# Nanobody mutations against a Bilophila wadsworthia M48 family metallopeptidase

This site posed a problem of charge and shape: a binder had to accommodate a cluster of long, positive arginines beside a strand and loop of small polar residues. The target was an M48 family metallopeptidase from Bilophila wadsworthia, and the binder was a nanobody. All structures and binding outcomes here were computed, not measured.

Target sequence: MRRQKKFLASDEKIGQSVVTGRSQLIQLRVDSDDPETVHKQLFLWYKTQIQKHIAYRLAELCPRIPWLAAVPTWRVRTMRRRWGSCTGSGVITLNTHLIKAPPQCLDYVLLHEIAHLQEHNHSQRYYAVLERLLPNWKAVRRELEAWSPLVLN

Starting nanobody: QVQLVESGGGLVQAGGSLRLSCAASGNLDDAEEMGWYRQTPGSQRELVATILVDDGNFAGNTNYVDSVKGRFTISGDNAKNTVYLQMSSLKPEDTAVYYCNLGMLSDDDSGLINYWGQGTQVTVSS

Structure prediction before any mutation:
């Protein structure tokens, strides 16, 4: 029989989308009290939450991008130096740490990486999409850059 | 620095098989994707097959150009940091120089850094 354990979020801003309506509390079911096991379960929970957010945001954003034929292939990883990436085969990777940032930062990173599917530089078509879908994108970019030293150090 | 060494090319009759190998050396912590591209004279390199890298391990998520689906298989050996391209049912149009590619994260926002092997010739005779 598995032992249930309540776990308080130790990181600030983790769980802005957490259950209970209180950002300070995350309920996590764990197999043991071992700190390594608790860390693993917490990372799995964060990974699941950011995956849900990415799937939701892509479903909302991609149909509104005229030159994009379909939702791109994507995955999540924990990255130390980048918020996202786009491979030569067109796979978009998002940093699990984006769960810690305000929701608008996710949209910015998604749109930024989607731009690589068309070209490797920031084109006029990319900025037209940004202005339409995220008109405050300059403020969002600045906000994300402020988070980088705290998270991507 | 990362180094890529390809092997396994050569001359083969149509319908035959070859297995290409690409051994990667150096630090692969920031590796995102490995794969094979091919090039004929006067053309740009064409993606053939790729495999995603996750935390230094080959993740099993693969991609192929349509012309090789069902005939070529990409795989990886984590212990050797080596990817393989098993080529079956080879056709004369598969004749090309095959290049190993490794895409790595960079510290700036300019995309991936691409490392390339020296290339290995595959020639398919009819």
């Amino acid at each position: 029989m598995r032992r249930q354990k309540k776990f308080l979020a130790s990181d600030e801003k983790i769980g802005q989308s957490v259950v209970t309506g209180r950002s300070q509390l995350i309920q996590l079911r764990v197999d043991s009290d071992d700190p390594e096991t608790v860390h693993k379960q917490l990372f799995l929970w964060y990974k699941t939450q950011i995956q849900k957010h990415i799937a939701y945001r892509l479903a909302e954003l991609c149909p509104r991008i005229p030159w994009l034929a379909a939702v791109p292939t994507w995955r999540v990883r924990t990255m130390r130096r980048r918020w996202g990436s786009c491979t030569g085969s067109g796979v978009i990777t998002l940093n699990t740490h984006l769960i810690k940032a305000p929701p608008q930062c996710l949209d910015y990173v998604l749109l930024h990486e989607i731009a690589h599917l068309q070209e490797h530089n920031h084109s006029q078509r990319y900025y037209a999409v940004l202005e339409r879908l995220l008109p405050n994108w300059k403020a969002v970019r600045r906000e994300l850059e402020a988070w980088s030293p705290l998270v991507l150090n | 620095q990362v180094q890529l060494v390809e092997s396994g090319g050569g001359l083969v009759q149509a319908g035959g098989s070859l297995r290409l190998s690409c051994a990667a050396s150096g630090n692969l912590d920031d590796a995102e994707e490995m794969g094979w591209y091919r090039q004929t004279p006067g053309s740009q390199r064409e993606l053939v097959a790729t495999i995603l890298v996750d935390d230094g391990n080959f993740a099993g998520n693969t991609n192929y150009v349509d012309s090789v689906k069902g005939r070529f298989t990409i795989s990886g050996d984590n212990a050797k940091n080596t990817v393989y391209l098993q080529m079956s049912s080879l056709k004369p149009e598969d004749t090309a120089v095959y290049y190993c590619n490794l895409g790595m994260l960079s510290d700036d926002d300019s995309g991936l850094i691409n490392y390339w092997g020296q290339g290995t010739q595959v020639t398919v005779s009819s």

Numbering is sequential along each chain, and mutations always refer to the binder. Initially, the binder's E32, D54 and D55 formed salt bridges at the target's R75/R77 strand, while its E33 hydrogen-bonded to the target's T87–S89 segment. An acidic CDR3 met the target's R81 and R82.

## 1. S106->D and G111->V

As long as S106->D and G111->V were included, the binder was predicted to fall far behind the starting design. The binder's S106 had made a backbone hydrogen bond to target R82, which G111 only grazed. The variant found no reliable pose, leaving the cause unclear.

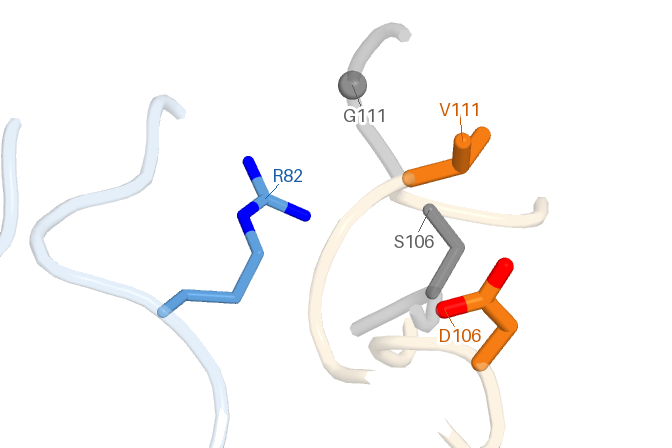
S106->D and G111->V near target R82, laid onto the earlier pose, with old side chains gray, new ones orange and target residues blue. These views use one predicted model apiece and draw its polar contacts as dashes; a bond that most other predictions lack is treated as absent in the text.

## 2. D108->S and L112->N

The binder with D108->S and L112->N was predicted to outbind the starting design, and both mutations were carried forward. Its S108 kept the backbone hydrogen bond to target R82, while N112 gave up leucine's packing on target T87. The binder's L105 and D107 gained packing on target M79 and R81, respectively, suggesting that CDR3 had settled differently.

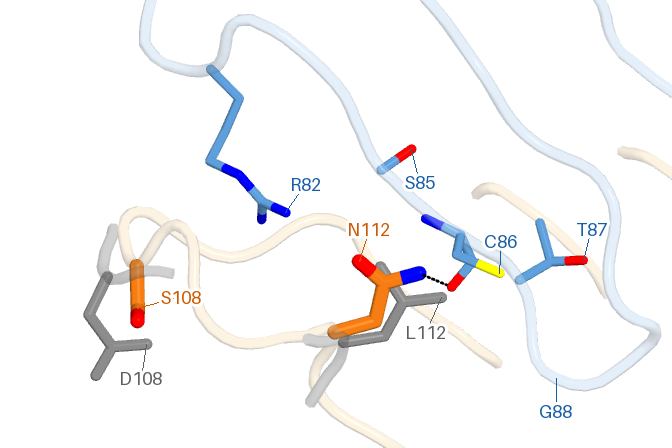
D108->S and L112->N with target R82 and S85–G88.

## 3. D30->N and S108->I

Given D30->N and S108->I, the modelled binder engaged the target far less readily than the best design so far. Its neutral N30 lost the salt bridge to target R81, and I108 lost the backbone bond to target R82. Binder S110 picked up a bond to that arginine, apparently without compensating.

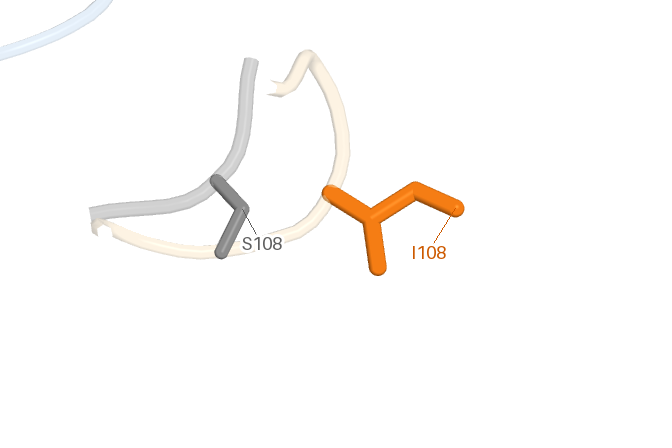
S108->I, with no target residue close enough to draw.

## 4. E33->R, S108->Q and G111->D

Predicted affinity after E33->R, S108->Q and G111->D stood far below that of the best design so far. No dependable pose emerged. Arginine replaced the binder's hydrogen-bond acceptor for target T87–S89 and brought positive charge toward a positive surface. However, the other mutations both altered residues whose backbones had bonded to target R82, so blame could not be assigned.

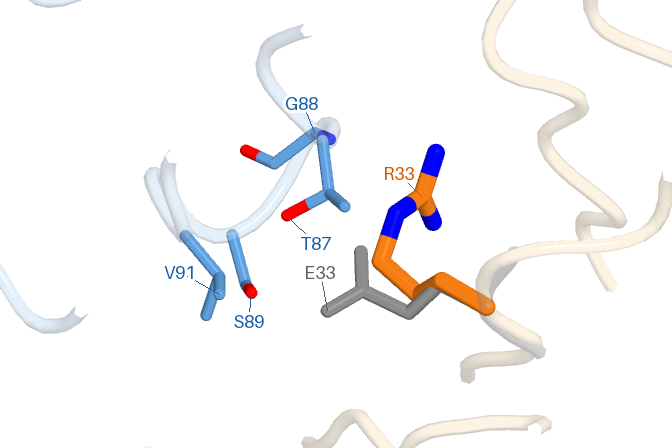
E33->R laid onto the earlier pose, with target T87, G88, S89 and V91.

## 5. E33->L

Due to E33->L, the predicted interaction was severely undermined, with no convincing pose. The binder's glutamate had hydrogen-bonded to the side chains of target T87 and S89 and the backbone of G88 and S89. Leucine's side chain cannot make such bonds, so this single change suggested that they anchored the complex.

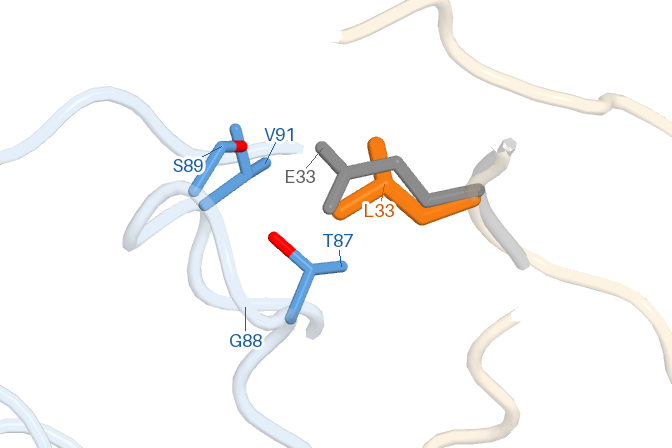
E33->L laid onto the earlier pose, with target T87, G88, S89 and V91.

## 6. L105->W and N112->H

L105->W and N112->H in the binder: likely a poorer binder than the best design so far. Tryptophan packed against target R81 and R82 instead of M79, and the new histidine only brushed target C86 and H116. Binder E32 lost its salt bridges to target R75 and R77, perhaps because the bulkier loop shifted the fit.

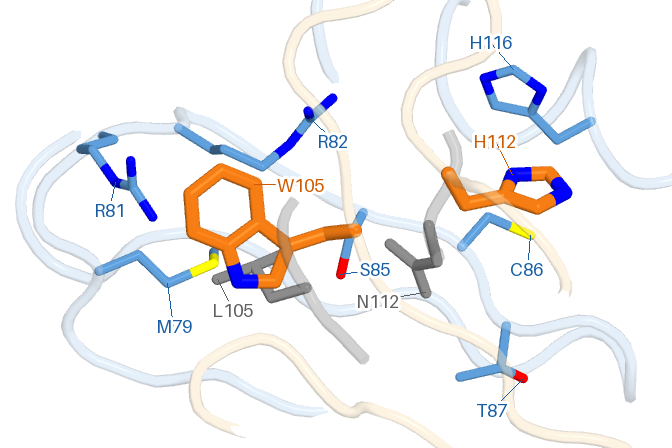
L105->W and N112->H with target residues including M79, R81, R82 and H116.

## 7. E32->S and S108->E

With E32->S and S108->E included, the binder was expected to trail the best design so far by a wide margin, and its pose was unresolved. Serine lacked the charge with which binder E32 had paired with target R75 and R77. That was a plausible cause, although the change at 108 could also have contributed.

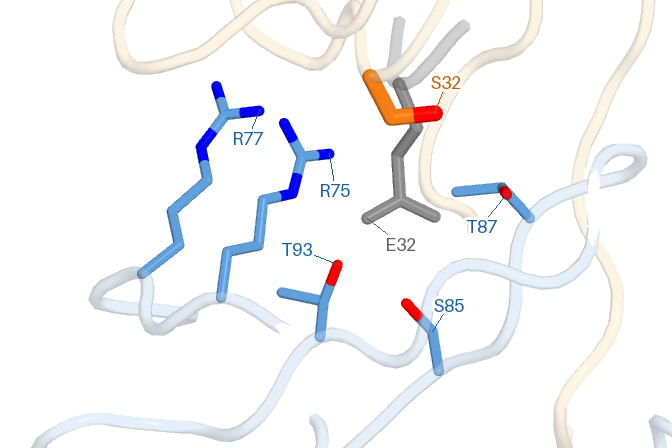
E32->S with target R75, R77, S85, T87 and T93.

## 8. L52->V, L105->H and G111->L

The binder with L52->V, L105->H and G111->L was predicted to underperform the best design so far by a large margin. Its leucines had packed on target R75, V91 and M79, and its glycine backbone had bonded to target R82. Without a credible pose, lost packing could not be distinguished from a strained loop.

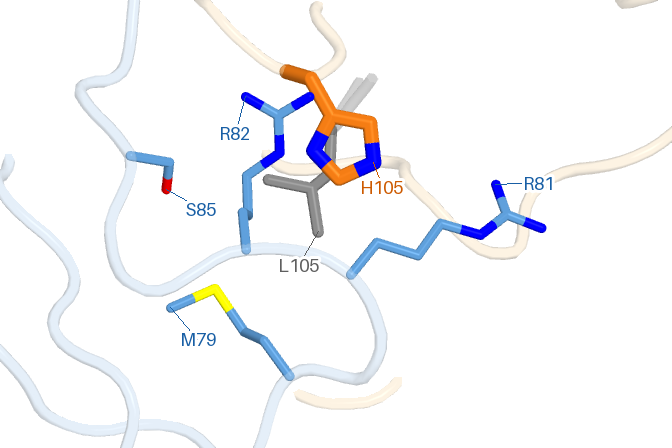
L105->H with target M79, R81, R82 and S85.

## 9. D30->V and S108->A

Carrying D30->V and S108->A, the modelled binder engaged the target less readily than the best design so far. The salt bridge to target R81 and the backbone bond to target R82 disappeared. The same losses occurred in variant 3, but neither variant separated the two positions.

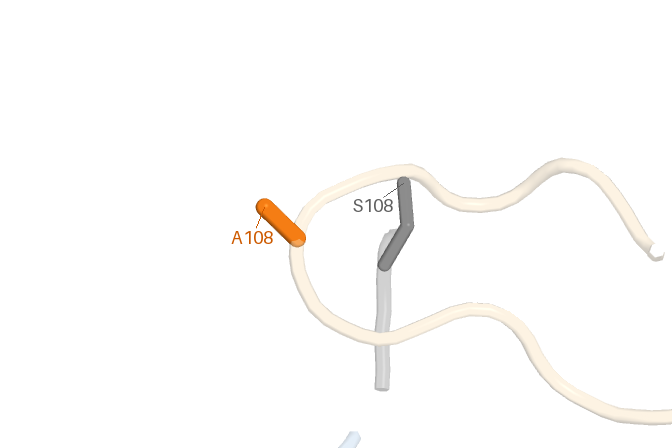
S108->A, with no target residue close enough to draw.

## 10. D29->F, S106->G and D109->Q

Predicted affinity after D29->F, S106->G and D109->Q stood above that of the best design so far, and all three were kept. Binder F29 gained a backbone bond to target R77, while G106 lost one to target R82. Binder Q109 retained its backbone bond to target H112, added hydrogen bonds to the backbone of target R81 and W83, and packed on R82. Glutamine's reach and donor amide suited those contacts, though its contribution was not isolated.

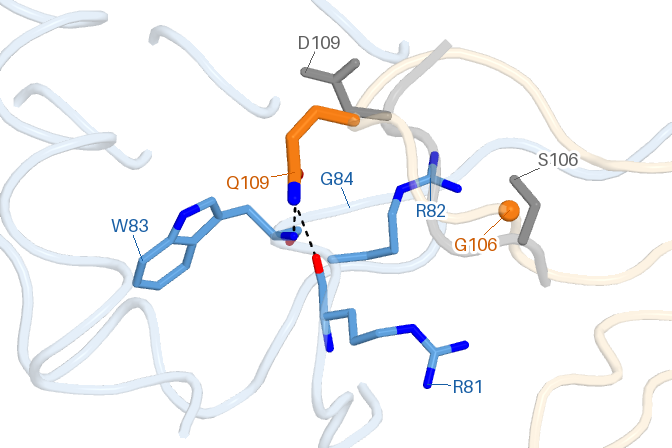
D109->Q and S106->G with target R81, R82, W83 and G84.

## 11. G103->D

G103->D left the predicted interaction essentially undisturbed and was not kept. The new aspartate packed on target T87 and bonded to the backbone of target G88, but binder E33 lost its bonds to the backbone of target G88 and S89. The two acids appeared to compete for one loop.

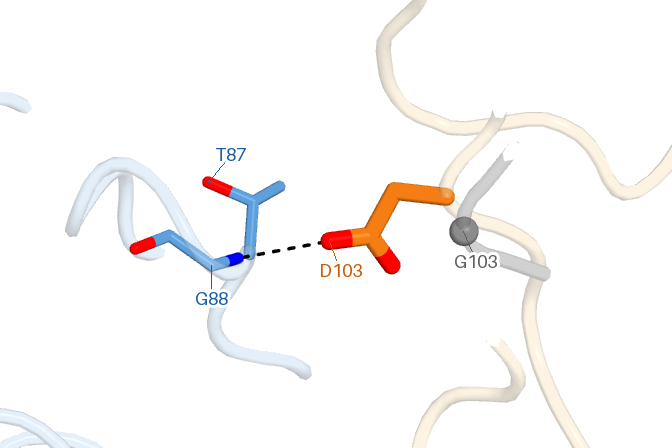
G103->D with target T87 and G88.

## 12. D30->N, Q109->G and N112->R

D30->N, Q109->G and N112->R in the binder: likely a far poorer binder than the best design so far. Its N30 lost the salt bridge to target R81, and G109 lacked glutamine's hydrogen bonds. Binder R112 kept a bond to the backbone of target C86 and added packing on T87, but binder E32 lost its salt bridges.

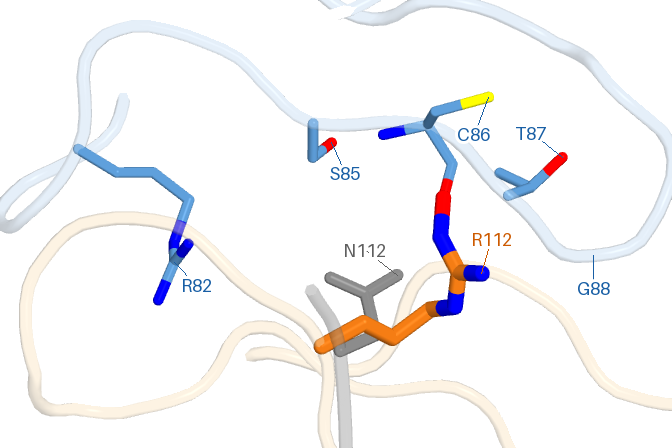
N112->R with target R82 and S85–G88.

## 13. L52->I, G106->T and N112->S

As long as L52->I, G106->T and N112->S were present, predicted binding fell far short of the best design so far. Isoleucine still packed on target V91 but no longer on R75, which also lost its bonds to the backbone of binder E32 and V53. Binder S112 lost its bond to target C86. New bonds from binder T106 to target R82 apparently could not offset this.

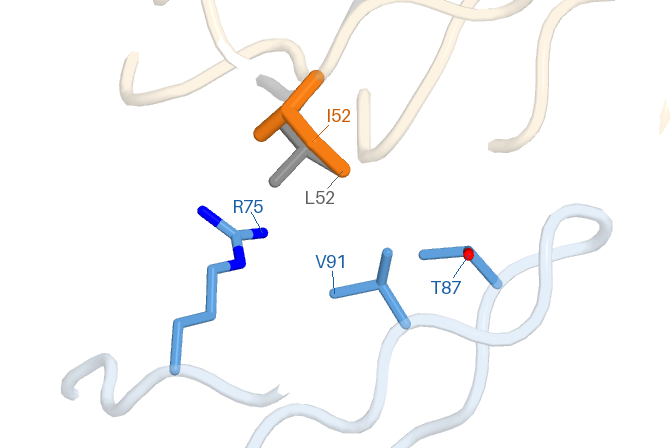
L52->I with target R75, T87 and V91.

## 14. L105->Y

The binder with L105->Y was predicted to underperform the best design so far. Tyrosine kept the packing on target M79 and R82, extended it to R77 and S85, and hydrogen-bonded to R77. Yet binder E32 lost its salt bridges, as it had in the tryptophan variant, suggesting that a large ring here displaced more valuable contacts.

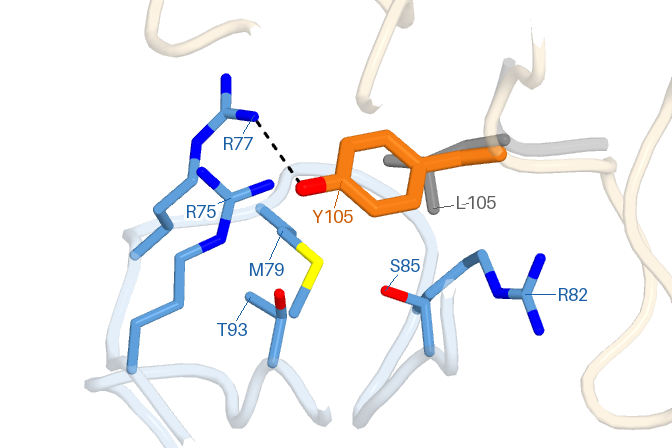
L105->Y with target residues including R77, M79, R82 and S85.

## 15. E32->D and D54->Y

Given E32->D and D54->Y, the modelled binder engaged the target far less readily than the best design so far. Its D32 preserved glutamate's contacts, whereas Y54 traded a salt bridge with target R77 for packing on target R75. The lost charge pair was the more obvious suspect.

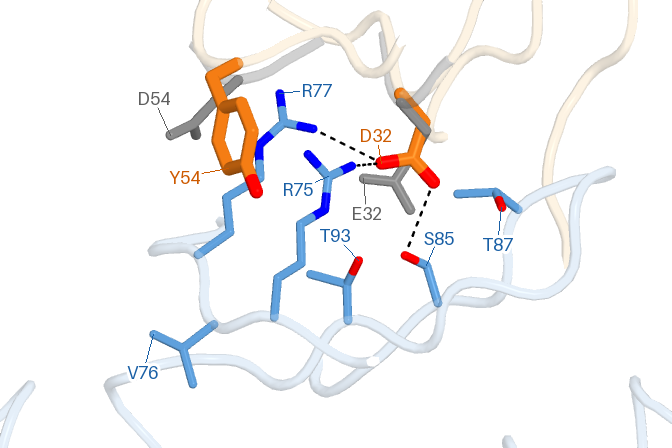
E32->D and D54->Y with target residues including R75, R77 and S85.

## 16. E32->D

Predicted affinity after E32->D alone stood above that of the best design so far, and the mutation was kept. Aspartate retained the bonds to target R75, R77 and S85 and added packing on T87. Binder V53 and N112 gained hydrogen bonds to target R77 and R82, respectively, so the shorter acid may have allowed a closer fit. This also implicated D54->Y in the previous loss.

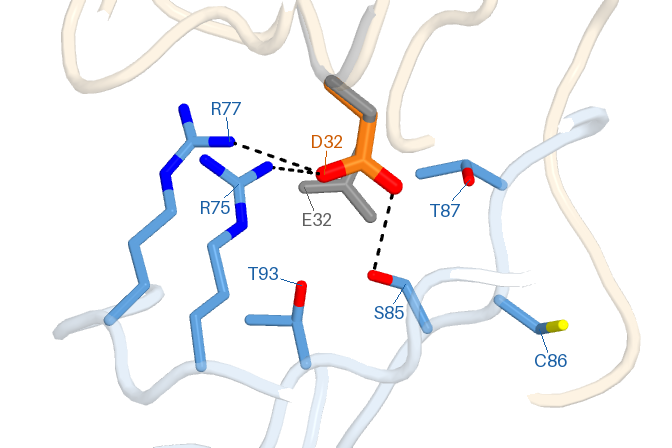
E32->D with target residues including R75, R77, S85 and T87.

## 17. V53->L

With V53->L, the predicted interaction was about as strong as before, and valine was retained. Binder L53 kept the backbone bond to target R75 but lost that to R77. Contact here ran through the main chain, which may explain the tolerance.

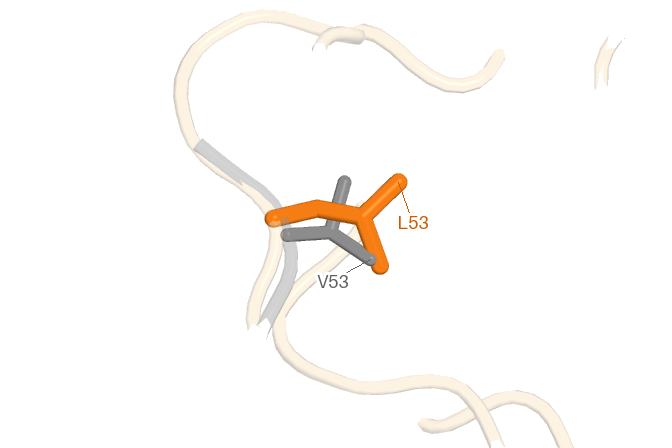
V53->L, with no target residue close enough to draw.

## The final design and the target's preferences

Variant 16 was the best overall, carrying D29->F, E32->D, S106->G, D108->S, D109->Q and L112->N. It was predicted to bind far better than the start, with moderate confidence in its interface.

Final nanobody: QVQLVESGGGLVQAGGSLRLSCAASGNLFDADEMGWYRQTPGSQRELVATILVDDGNFAGNTNYVDSVKGRFTISGDNAKNTVYLQMSSLKPEDTAVYYCNLGMLGDSQSGNINYWGQGTQVTVSS

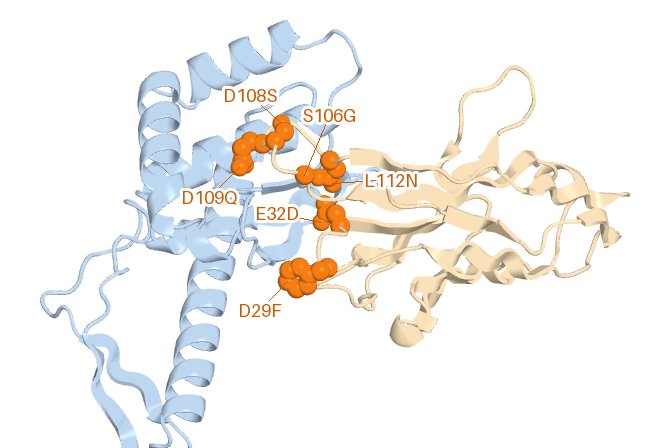
The final complex, with the target pale blue, the binder pale orange and side chains that differ from the start as orange spheres.

The predictions favored acids at binder positions 32 and 54 against the target's R75/R77 strand, with aspartate preferred at 32. They also favored glutamate at 33 to accept hydrogen bonds from target T87–S89, and leucine over tyrosine at 105 beside target M79.

Support for the binder's D30, L52, S108, Q109, G111 and N112 came only from combined mutations. It pointed to an acid near target R81, leucine against target R75 and V91, and a CDR3 of small or neutral polar residues around target R82.

The predictions argued against removing the anchoring acids or placing large rings at binder position 105. New contacts tended to bring no benefit when they displaced those of the binder's acids at 32 and 33.